The target is a MarR family transcriptional regulator.

Target sequence: MTANQPTGPQSGAPAEGPIRDQLRNLTRRQQRFERYLGRQMHVDPAGLAVMDRLVSAGSATPSELARELSTSTAAMTLVIDRLADGGHVSRQPHPSDRRKVLVTPAQQWEEAAFAHVEPLVAGIGEITESMTPEEQATVAAFLERAVAVYDRATKV

Starting antibody Fv, numbered sequentially along each chain: VH: QVQLVQSGAEVKKPGASVKVSCKASGYYISNHIINWMRQAPGQGLEWMGWIQPWLGMLRYADKFQGRVTFTLDTSISTAYMELSRLRSDDTAVYYCARQEHKQYASGYWGQGTLVTVSS VL: DVVMTQSPLSLPVTLGQPASISCRSSQSLVDSKGDNLLHWYLQKPGQSPQLLIYKASNRFSGVPDRFSGSGSGTDFTLKISRVEAEDVGVYYCMQNDDYRGTFGQGTKLEIK

Folding the sequences together gives this model.
């Protein structure tokens, strides 16, 4: 494979690979979906990040949320207050330290968010099941290595 | 080629717990909702709940809330249903089933696991 | 809670004759996409249940075309155009609207 073809406005410009283009397209589509979800669920981007963390990894203290989402405890408290005022979370007593609270997603928020997310899960599931086990293993291995590259680049 | 194979029959005393396993093959277990059902002898089917492994979400039927726990071990492609504080009316065949994406219905069922609760 | 009511509960049928099973829901089963989240299962003697009809009217893969489903909202019907010996078993309707499931009581189909 040679790099003799010019890059430019012509169709068929040398690509760095259709995989890189599709990763960027997927990232853009994920970002668009997150904005759509925020609008449907009436939460701002900070609130959506908190809700996503709570649904995927469970209830957490405000300090844990602040640390994991790379913001101050004061800023996180304001986000949690807005979410609570909107009925999206509740504060519950911490099971091992009564001076602490757990921020817990409201069941109706989880159900409404699930309605929007489940079609994506189902659609991706149909795609993966149309693939052979070998194809799935190849794609999964690639994605795992790509995630590790992102983690190293962001020092996670 | 999709197959769900459940653990063998169990006999338990009232107040004990049981953990039924459901090993999936022919697909990645985390791609589908797994429903759990039971059927008491001579009775109809009863839905117990589901787990969506990819999203980490689940629902329990109200009747079982507080007594049932669904878990998953993706490394061995196995789903689990644990029912605690067993009563004699928990005697039943327990089923796991894979929910199909397009159909939104349980297309593949395990063979069933008889759990007998007797003193 | 959604209540599913099947009728009849017992259905003796002569081979080669049609059969019809009714299922009624206490509330509409139409989801936001317009799909009726009502499914039909058959449990043959000694076997696990098997999916026959999904979303009210669609045959699952491998299901013979003598099985058909119809209905919308709260009233649903499963029909067998010509009953065969292998159709013996218990038929269940099942709804899973709003992420919770409910089975009907079952209809036992027997050959006279």
């Amino acid at each position: 494979m040679t790099a003799n073809q010019p890059t430019g406005p012509q169709s068929g410009a040398p690509a760095e690979g259709p995989i890189r283009d599709q990763l960027r397209n997927l990232t853009r589509r994920q970002q668009r979906f997150e904005r759509y979800l925020g609008r449907q669920m009436h939460v701002d981007p900070a609130g959506l990040a908190v809700m996503d963390r709570l649904v995927s990894a469970g209830s957490a203290t405000p300090s844990e949320l602040a640390r994991e989402l790379s913001t101050s405890t004061a800023a996180m408290t304001l986000v949690i207050d807005r979410l609570a005022d909107g009925g999206h979370v509740s504060r519950q007593p911490h099971p091992s330290d009564r001076r602490k609270v757990l921020v817990t997603p409201a069941q109706q928020w989880e159900e409404a968010a699930f309605a929007h997310v489940e079609p994506l899960v189902a659609g991706i599931g149909e795609i993966t099941e149309s693939m052979t086990p070998e194809e799935q293993a190849t794609v999964a291995a690639f994605l795992e290595r790509a995630v590790a590259v992102y983690d190293r680049a962001t020092k996670v | 080629q999709v197959q769900l194979v459940q653990s063998g029959a169990e006999v338990k005393k009232p107040g004990a717990s049981v953990k039924v396993s459901c090993k999936a093959s022919g697909y990645y277990i985390s791609n589908h909702i797994i429903n759990w059902m039971r059927q008491a002898p001579g009775q109809g089917l009863e839905w117990m709940g589901w787990i969506q492994p990819w999203l980490g979400m689940l629902r329990y039927a109200d009747k079982f809330q507080g007594r049932v726990t669904f878990t998953l071990d993706t490394s061995i492609s196995t789903a689990y249903m644990e029912l605690s504080r067993l009563r004699s009316d928990d005697t039943a065949v327990y089923y796991c089933a894979r929910q199909e994406h397009k159909q939104y219905a349980s297309g593949y069922w395990g063979q069933g696991t008889l759990v007998t609760v007797s003193s | 809670d959604v209540v599913m009511t099947q009728s009849p509960l017992s259905l003796p049928v002569t081979l080669g004759q049609p059969a019809s099973i009714s299922c009624r829901s206490s509330q509409s089963l139409v989801d936001s996409k317009g799909d009726n989240l009502l499914h039909w299962y058959l449990q043959k003697p000694g076997q696990s249940p098997q999916l026959l009809i999904y979303k009210a009217s669609n045959r699952f893969s491998g299901v013979p075309d003598r099985f058909s489903g119809s209905g919308s909202g709260t009233d649903f019907t499963l029909k067998i155009s010509r009953v065969e010996a292998e159709d013996v078993g218990v038929y269940y309707c099942m709804q899973n609207d709003d992420y919770r499931g409910t089975f009907g009581q079952g209809t036992k189909l027997e050959i006279k």

All structures here are computer models, and the effects on binding are predicted from them rather than measured.

Problem: If I change heavy-chain His101 to Arg, does predicted binding go down?

Solution: Yes, it drops. In CDR-H3, histidine rests against target Ala122 and Glu126, whereas the arginine mutant cannot be placed reliably. A positive charge near a glutamate is apparently no substitute for the ring's fit. The starting design remains the template, the best design so far.

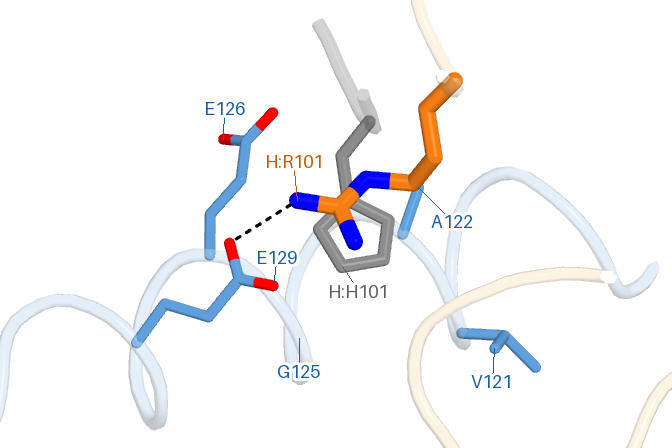
Heavy-chain His101 (gray) to Arg (orange), with target Ala122, Glu126 and their neighbours in blue. These views use one predicted model apiece and draw its polar contacts as dashes; only those that persist from model to model count as bonds in the text.

Problem: Would changing heavy-chain Leu55 to Gln improve on the template?

Solution: No, a large setback is predicted. This CDR-H2 leucine lies on a hydrophobic patch of target Phe114, Val117 and Val121. Glutamine yields no dependable model, plausibly because its amide is costly to bury there.

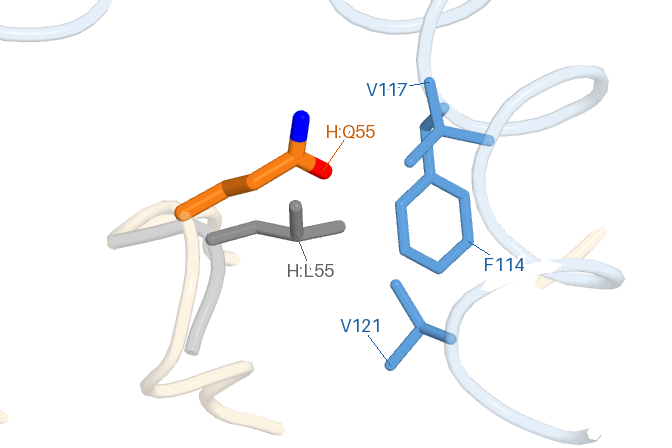
Heavy-chain Leu55 to Gln, with target Phe114, Val117 and Val121.

Problem: Is heavy-chain His101 to Ser an improvement or a regression?

Solution: A large regression in computed binding. Its arrangement is uncertain, but serine is probably too small to cover target Ala122 and Glu126 as histidine does.

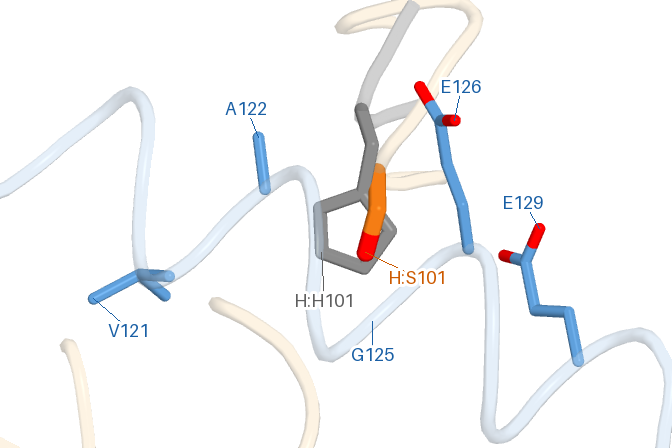
Heavy-chain His101 to Ser, with target Ala122, Gly125 and Glu126.

Problem: What would you expect heavy-chain Met57 to Phe to do to binding?

Solution: Strengthen it, according to the prediction. In CDR-H2, methionine contacts target Val55, Glu110 and Phe114. Phenylalanine keeps these and adds target Ala113 and Val117, suggesting that its broad ring fills this mostly nonpolar surface better. Nearby, heavy-chain Ile33 gains contact with target Phe114 as heavy-chain Leu55 loses it, and heavy-chain Trp54 leaves target Ile124. This mutant becomes the template.

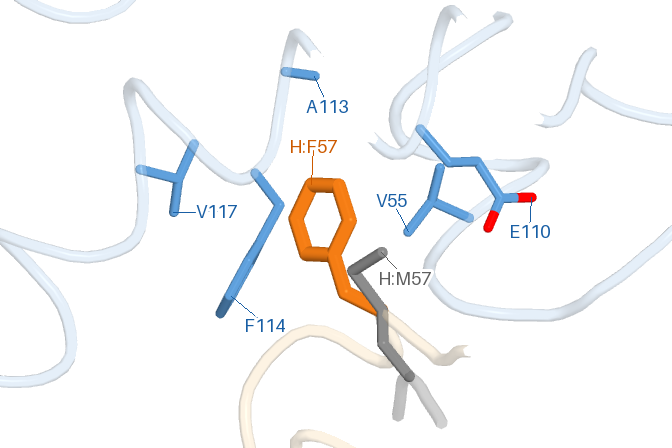
Heavy-chain Met57 to Phe, with target Val55, Glu110, Ala113, Phe114 and Val117.

Problem: By your best estimate, does heavy-chain Gln52 to Tyr strengthen, weaken or preserve binding?

Solution: Weakens it, by the computed estimate. This CDR-H2 glutamine sits against target Phe114, and tyrosine reaches target Val121 too. Light-chain Tyr99 gains target Glu118, but heavy-chain Ile33 and His101 lose target Phe114 and Ala122, respectively. The bulky ring may make its contact at its neighbours' expense.

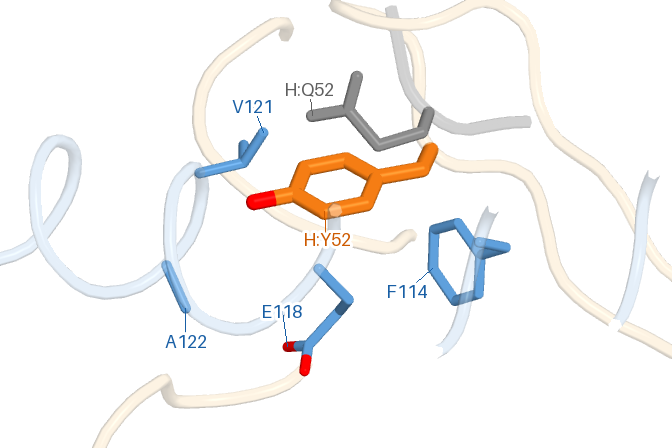
Heavy-chain Gln52 to Tyr, with target Phe114, Glu118, Val121 and Ala122.

Problem: If I change heavy-chain Gln52 to Ala, does predicted binding go down?

Solution: Yes, it falls. Alanine only grazes target Phe114, so a methyl group seems too short to replace glutamine's packing.

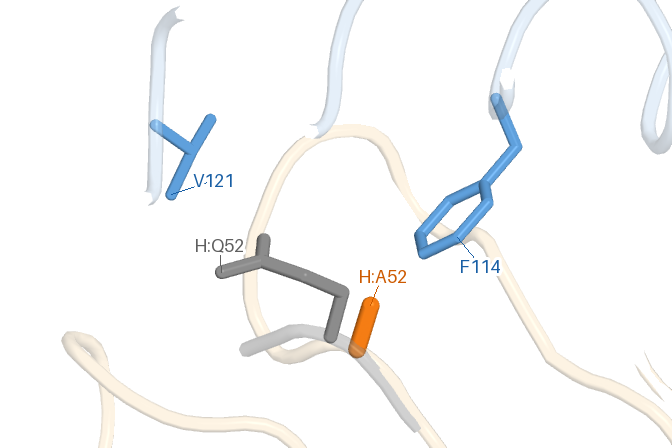
Heavy-chain Gln52 to Ala, with target Phe114 and Val121.

Problem: Would swapping the template for the heavy-chain Gln52 to Asn mutant improve binding?

Solution: No, the predicted setback is large. Glutamine's contact with target Phe114 gives way to an unresolved arrangement. Since the smaller alanine costs less, lost reach is unlikely to be the whole reason; asparagine may also hold its polar amide at an awkward depth.

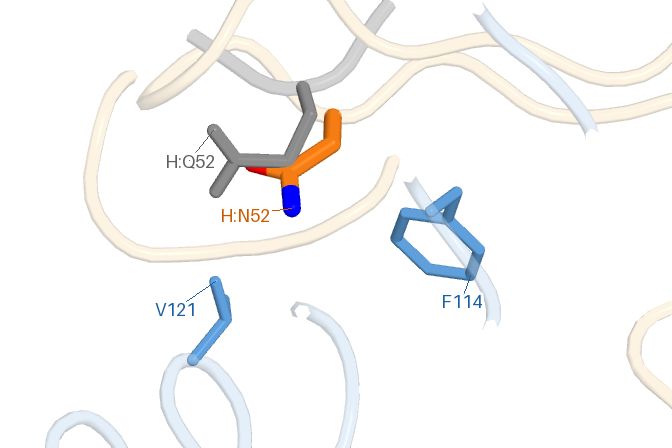
Heavy-chain Gln52 to Asn, with target Phe114 and Val121.

Problem: Is heavy-chain Tyr28 to Thr an improvement or a regression?

Solution: A predicted regression. This CDR-H1 tyrosine has no consistent partner on the target, and threonine merely brushes target Gln136. The contacts do not explain the loss.

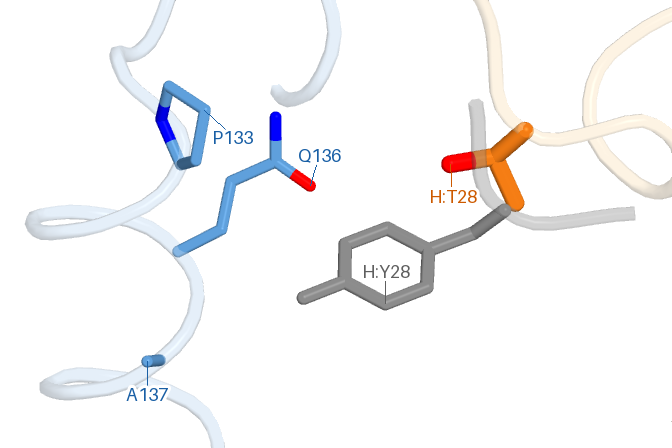
Heavy-chain Tyr28 to Thr, with target Pro133, Gln136 and Ala137.

Problem: What, if anything, would you expect heavy-chain His32 to Lys to do to binding?

Solution: It is expected to weaken it. In CDR-H1, histidine lies against target Glu129 and hydrogen-bonds to it. Lysine keeps the packing and forms a salt bridge, but heavy-chain Arg98 loses its own bridge to that glutamate. The new charge pair seems only to displace an existing one.

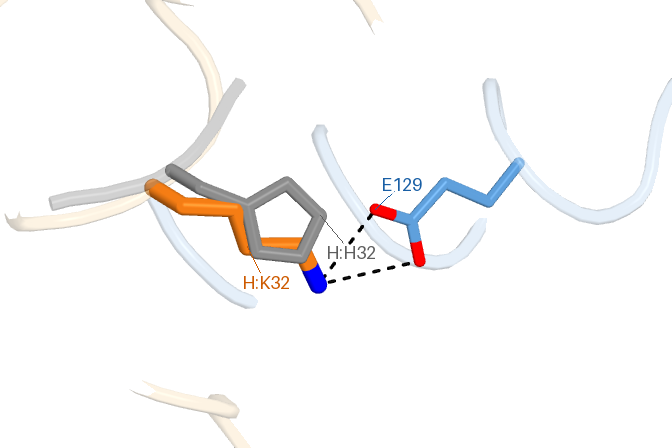
Heavy-chain His32 to Lys, with target Glu129.

Problem: Would you estimate that heavy-chain Leu58 to Lys strengthens, weakens or preserves binding?

Solution: Strengthens it greatly, by this prediction. The CDR-H2 leucine hardly reaches target Glu110, whereas lysine makes a backbone hydrogen bond to it. Because the bond involves backbone, the benefit may come from how the loop settles. Elsewhere, light-chain Tyr99 gains target Glu118, heavy-chain Ile33 and His101 lose target Phe114 and Ala122, respectively, and heavy-chain Glu100 comes near the like charge of target Glu129. This mutant, which retains heavy-chain Phe57, becomes the template.

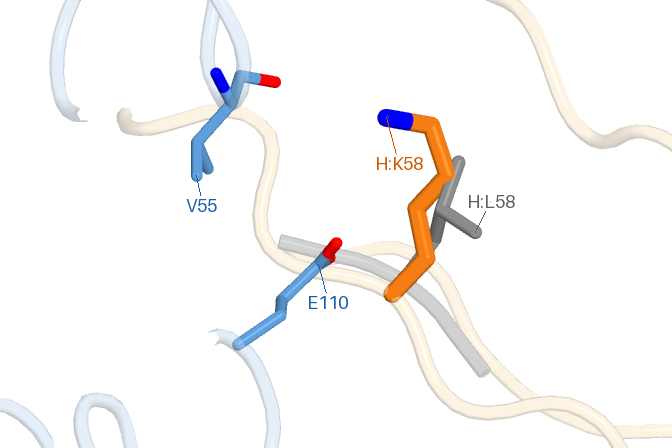
Heavy-chain Leu58 to Lys, with target Val55 and Glu110.

Problem: If I change heavy-chain Gln52 to Glu, does predicted binding go down?

Solution: No, it goes up. In the current template, glutamine contacts target Phe114 and Val121. The similarly shaped glutamate keeps both, and heavy-chain Trp54 regains target Ile124. That restored packing may help, though the contacts show no direct role for the charge. The change joins the template.

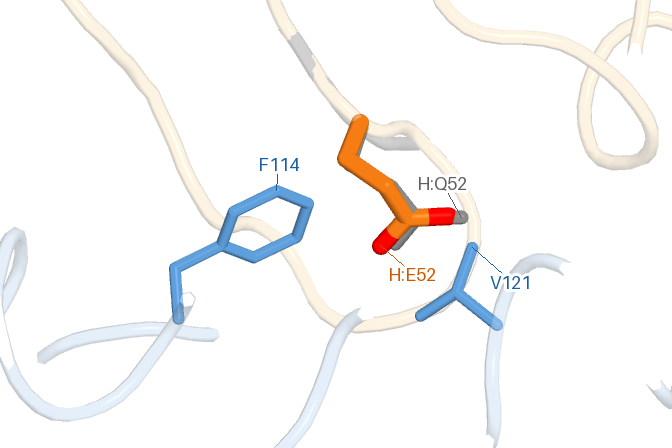
Heavy-chain Gln52 to Glu, with target Phe114 and Val121.

Problem: Would changing heavy-chain Asn31 to Gly improve on the template?

Solution: No, it is predicted to be a lateral move. This CDR-H1 asparagine hydrogen-bonds to target Thr128 in the starting design, but now only skims target Thr128 and Gln136. Glycine makes no lasting contact and apparently gives up little. The template keeps asparagine.

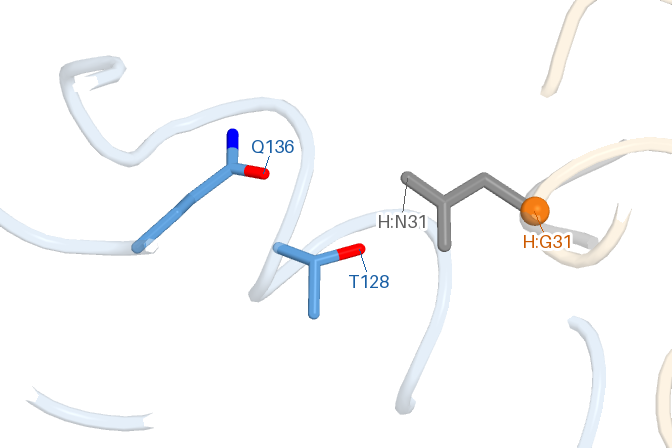
Heavy-chain Asn31 to Gly, with target Thr128 and Gln136.

Problem: Is heavy-chain Trp50 to Val an improvement or a regression?

Solution: A large regression in modelled binding. This CDR-H2 tryptophan presses against target Phe114, and the valine mutant has no trustworthy placement. Valine is hydrophobic too, but probably lacks the reach and area of the aromatic rings.

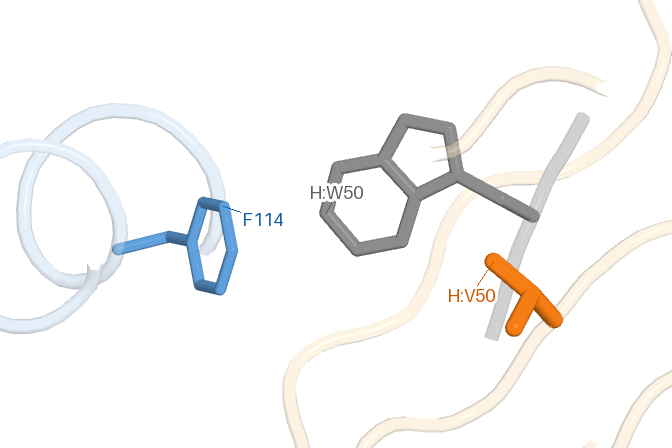
Heavy-chain Trp50 to Val, with target Phe114.

Problem: What would you expect heavy-chain Glu52 to Asn to do to binding?

Solution: Weaken it sharply, the prediction says. Glutamate's packing against target Phe114 and Val121 dwindles to a faint touch, and a new contact between heavy-chain Lys102 and target Glu126 does not compensate. Again, a short polar side chain appears ill suited here.

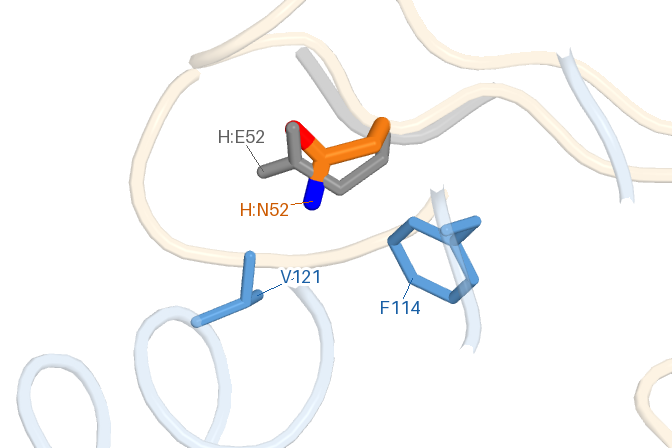
Heavy-chain Glu52 to Asn, with target Phe114 and Val121.

Problem: By your best estimate, does heavy-chain Trp54 to Pro strengthen, weaken or preserve binding?

Solution: Weakens it greatly, as computed. Tryptophan covers target Val121 and Ile124, while proline holds no steady contact, and heavy-chain framework residue Gln65 also loses target Gln107. Proline removes a broad hydrophobic surface and may distort CDR-H2 as well.

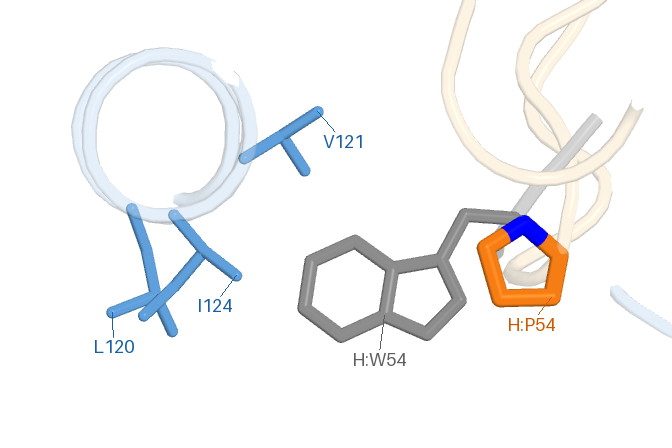
Heavy-chain Trp54 to Pro, with target Leu120, Val121 and Ile124.

The best design overall carries heavy-chain Gln52 to Glu, Met57 to Phe and Leu58 to Lys. Its interface is modelled with confidence, and it is predicted to bind far better than the start.

Final sequence: VH: QVQLVQSGAEVKKPGASVKVSCKASGYYISNHIINWMRQAPGQGLEWMGWIEPWLGFKRYADKFQGRVTFTLDTSISTAYMELSRLRSDDTAVYYCARQEHKQYASGYWGQGTLVTVSS VL: DVVMTQSPLSLPVTLGQPASISCRSSQSLVDSKGDNLLHWYLQKPGQSPQLLIYKASNRFSGVPDRFSGSGSGTDFTLKISRVEAEDVGVYYCMQNDDYRGTFGQGTKLEIK

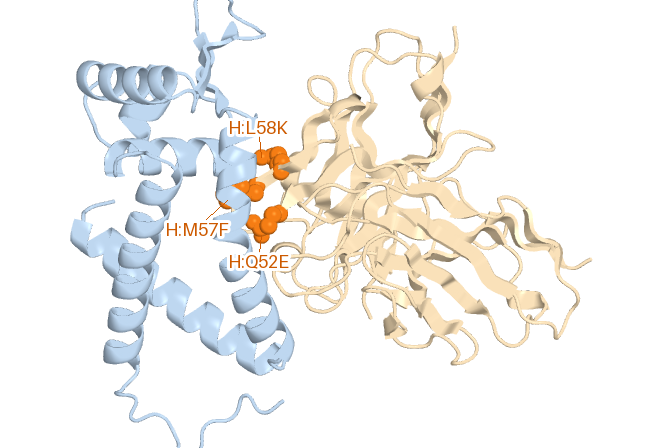
The final complex, with the target pale blue, the binder pale orange and the changed heavy-chain side chains Glu52, Phe57 and Lys58 as orange spheres.

For this target, the predictions favor a CDR-H2 that covers the helical patch around target Phe114, Val117 and Val121 with large nonpolar side chains: heavy-chain Trp50, Trp54 and Phe57, with Leu55 retained. They prefer glutamate at heavy-chain position 52 and lysine at 58. Along the acidic borders, the favored design pairs heavy-chain Arg59 and light-chain Arg100 with target Glu111, rests light-chain Tyr99 on target Phe114, Ala115 and Glu118, and sets heavy-chain His101 against target Gly125, Glu126 and Glu129.

In the heavy chain, the predictions discourage shrinking the tryptophans, making Leu55 polar, putting a short or bulky residue at 52, and replacing His32 or His101 with a long cation simply because a target glutamate is close. Serine at 101 and threonine at 28 also fare poorly, while Asn31 can lose its side chain with little predicted effect.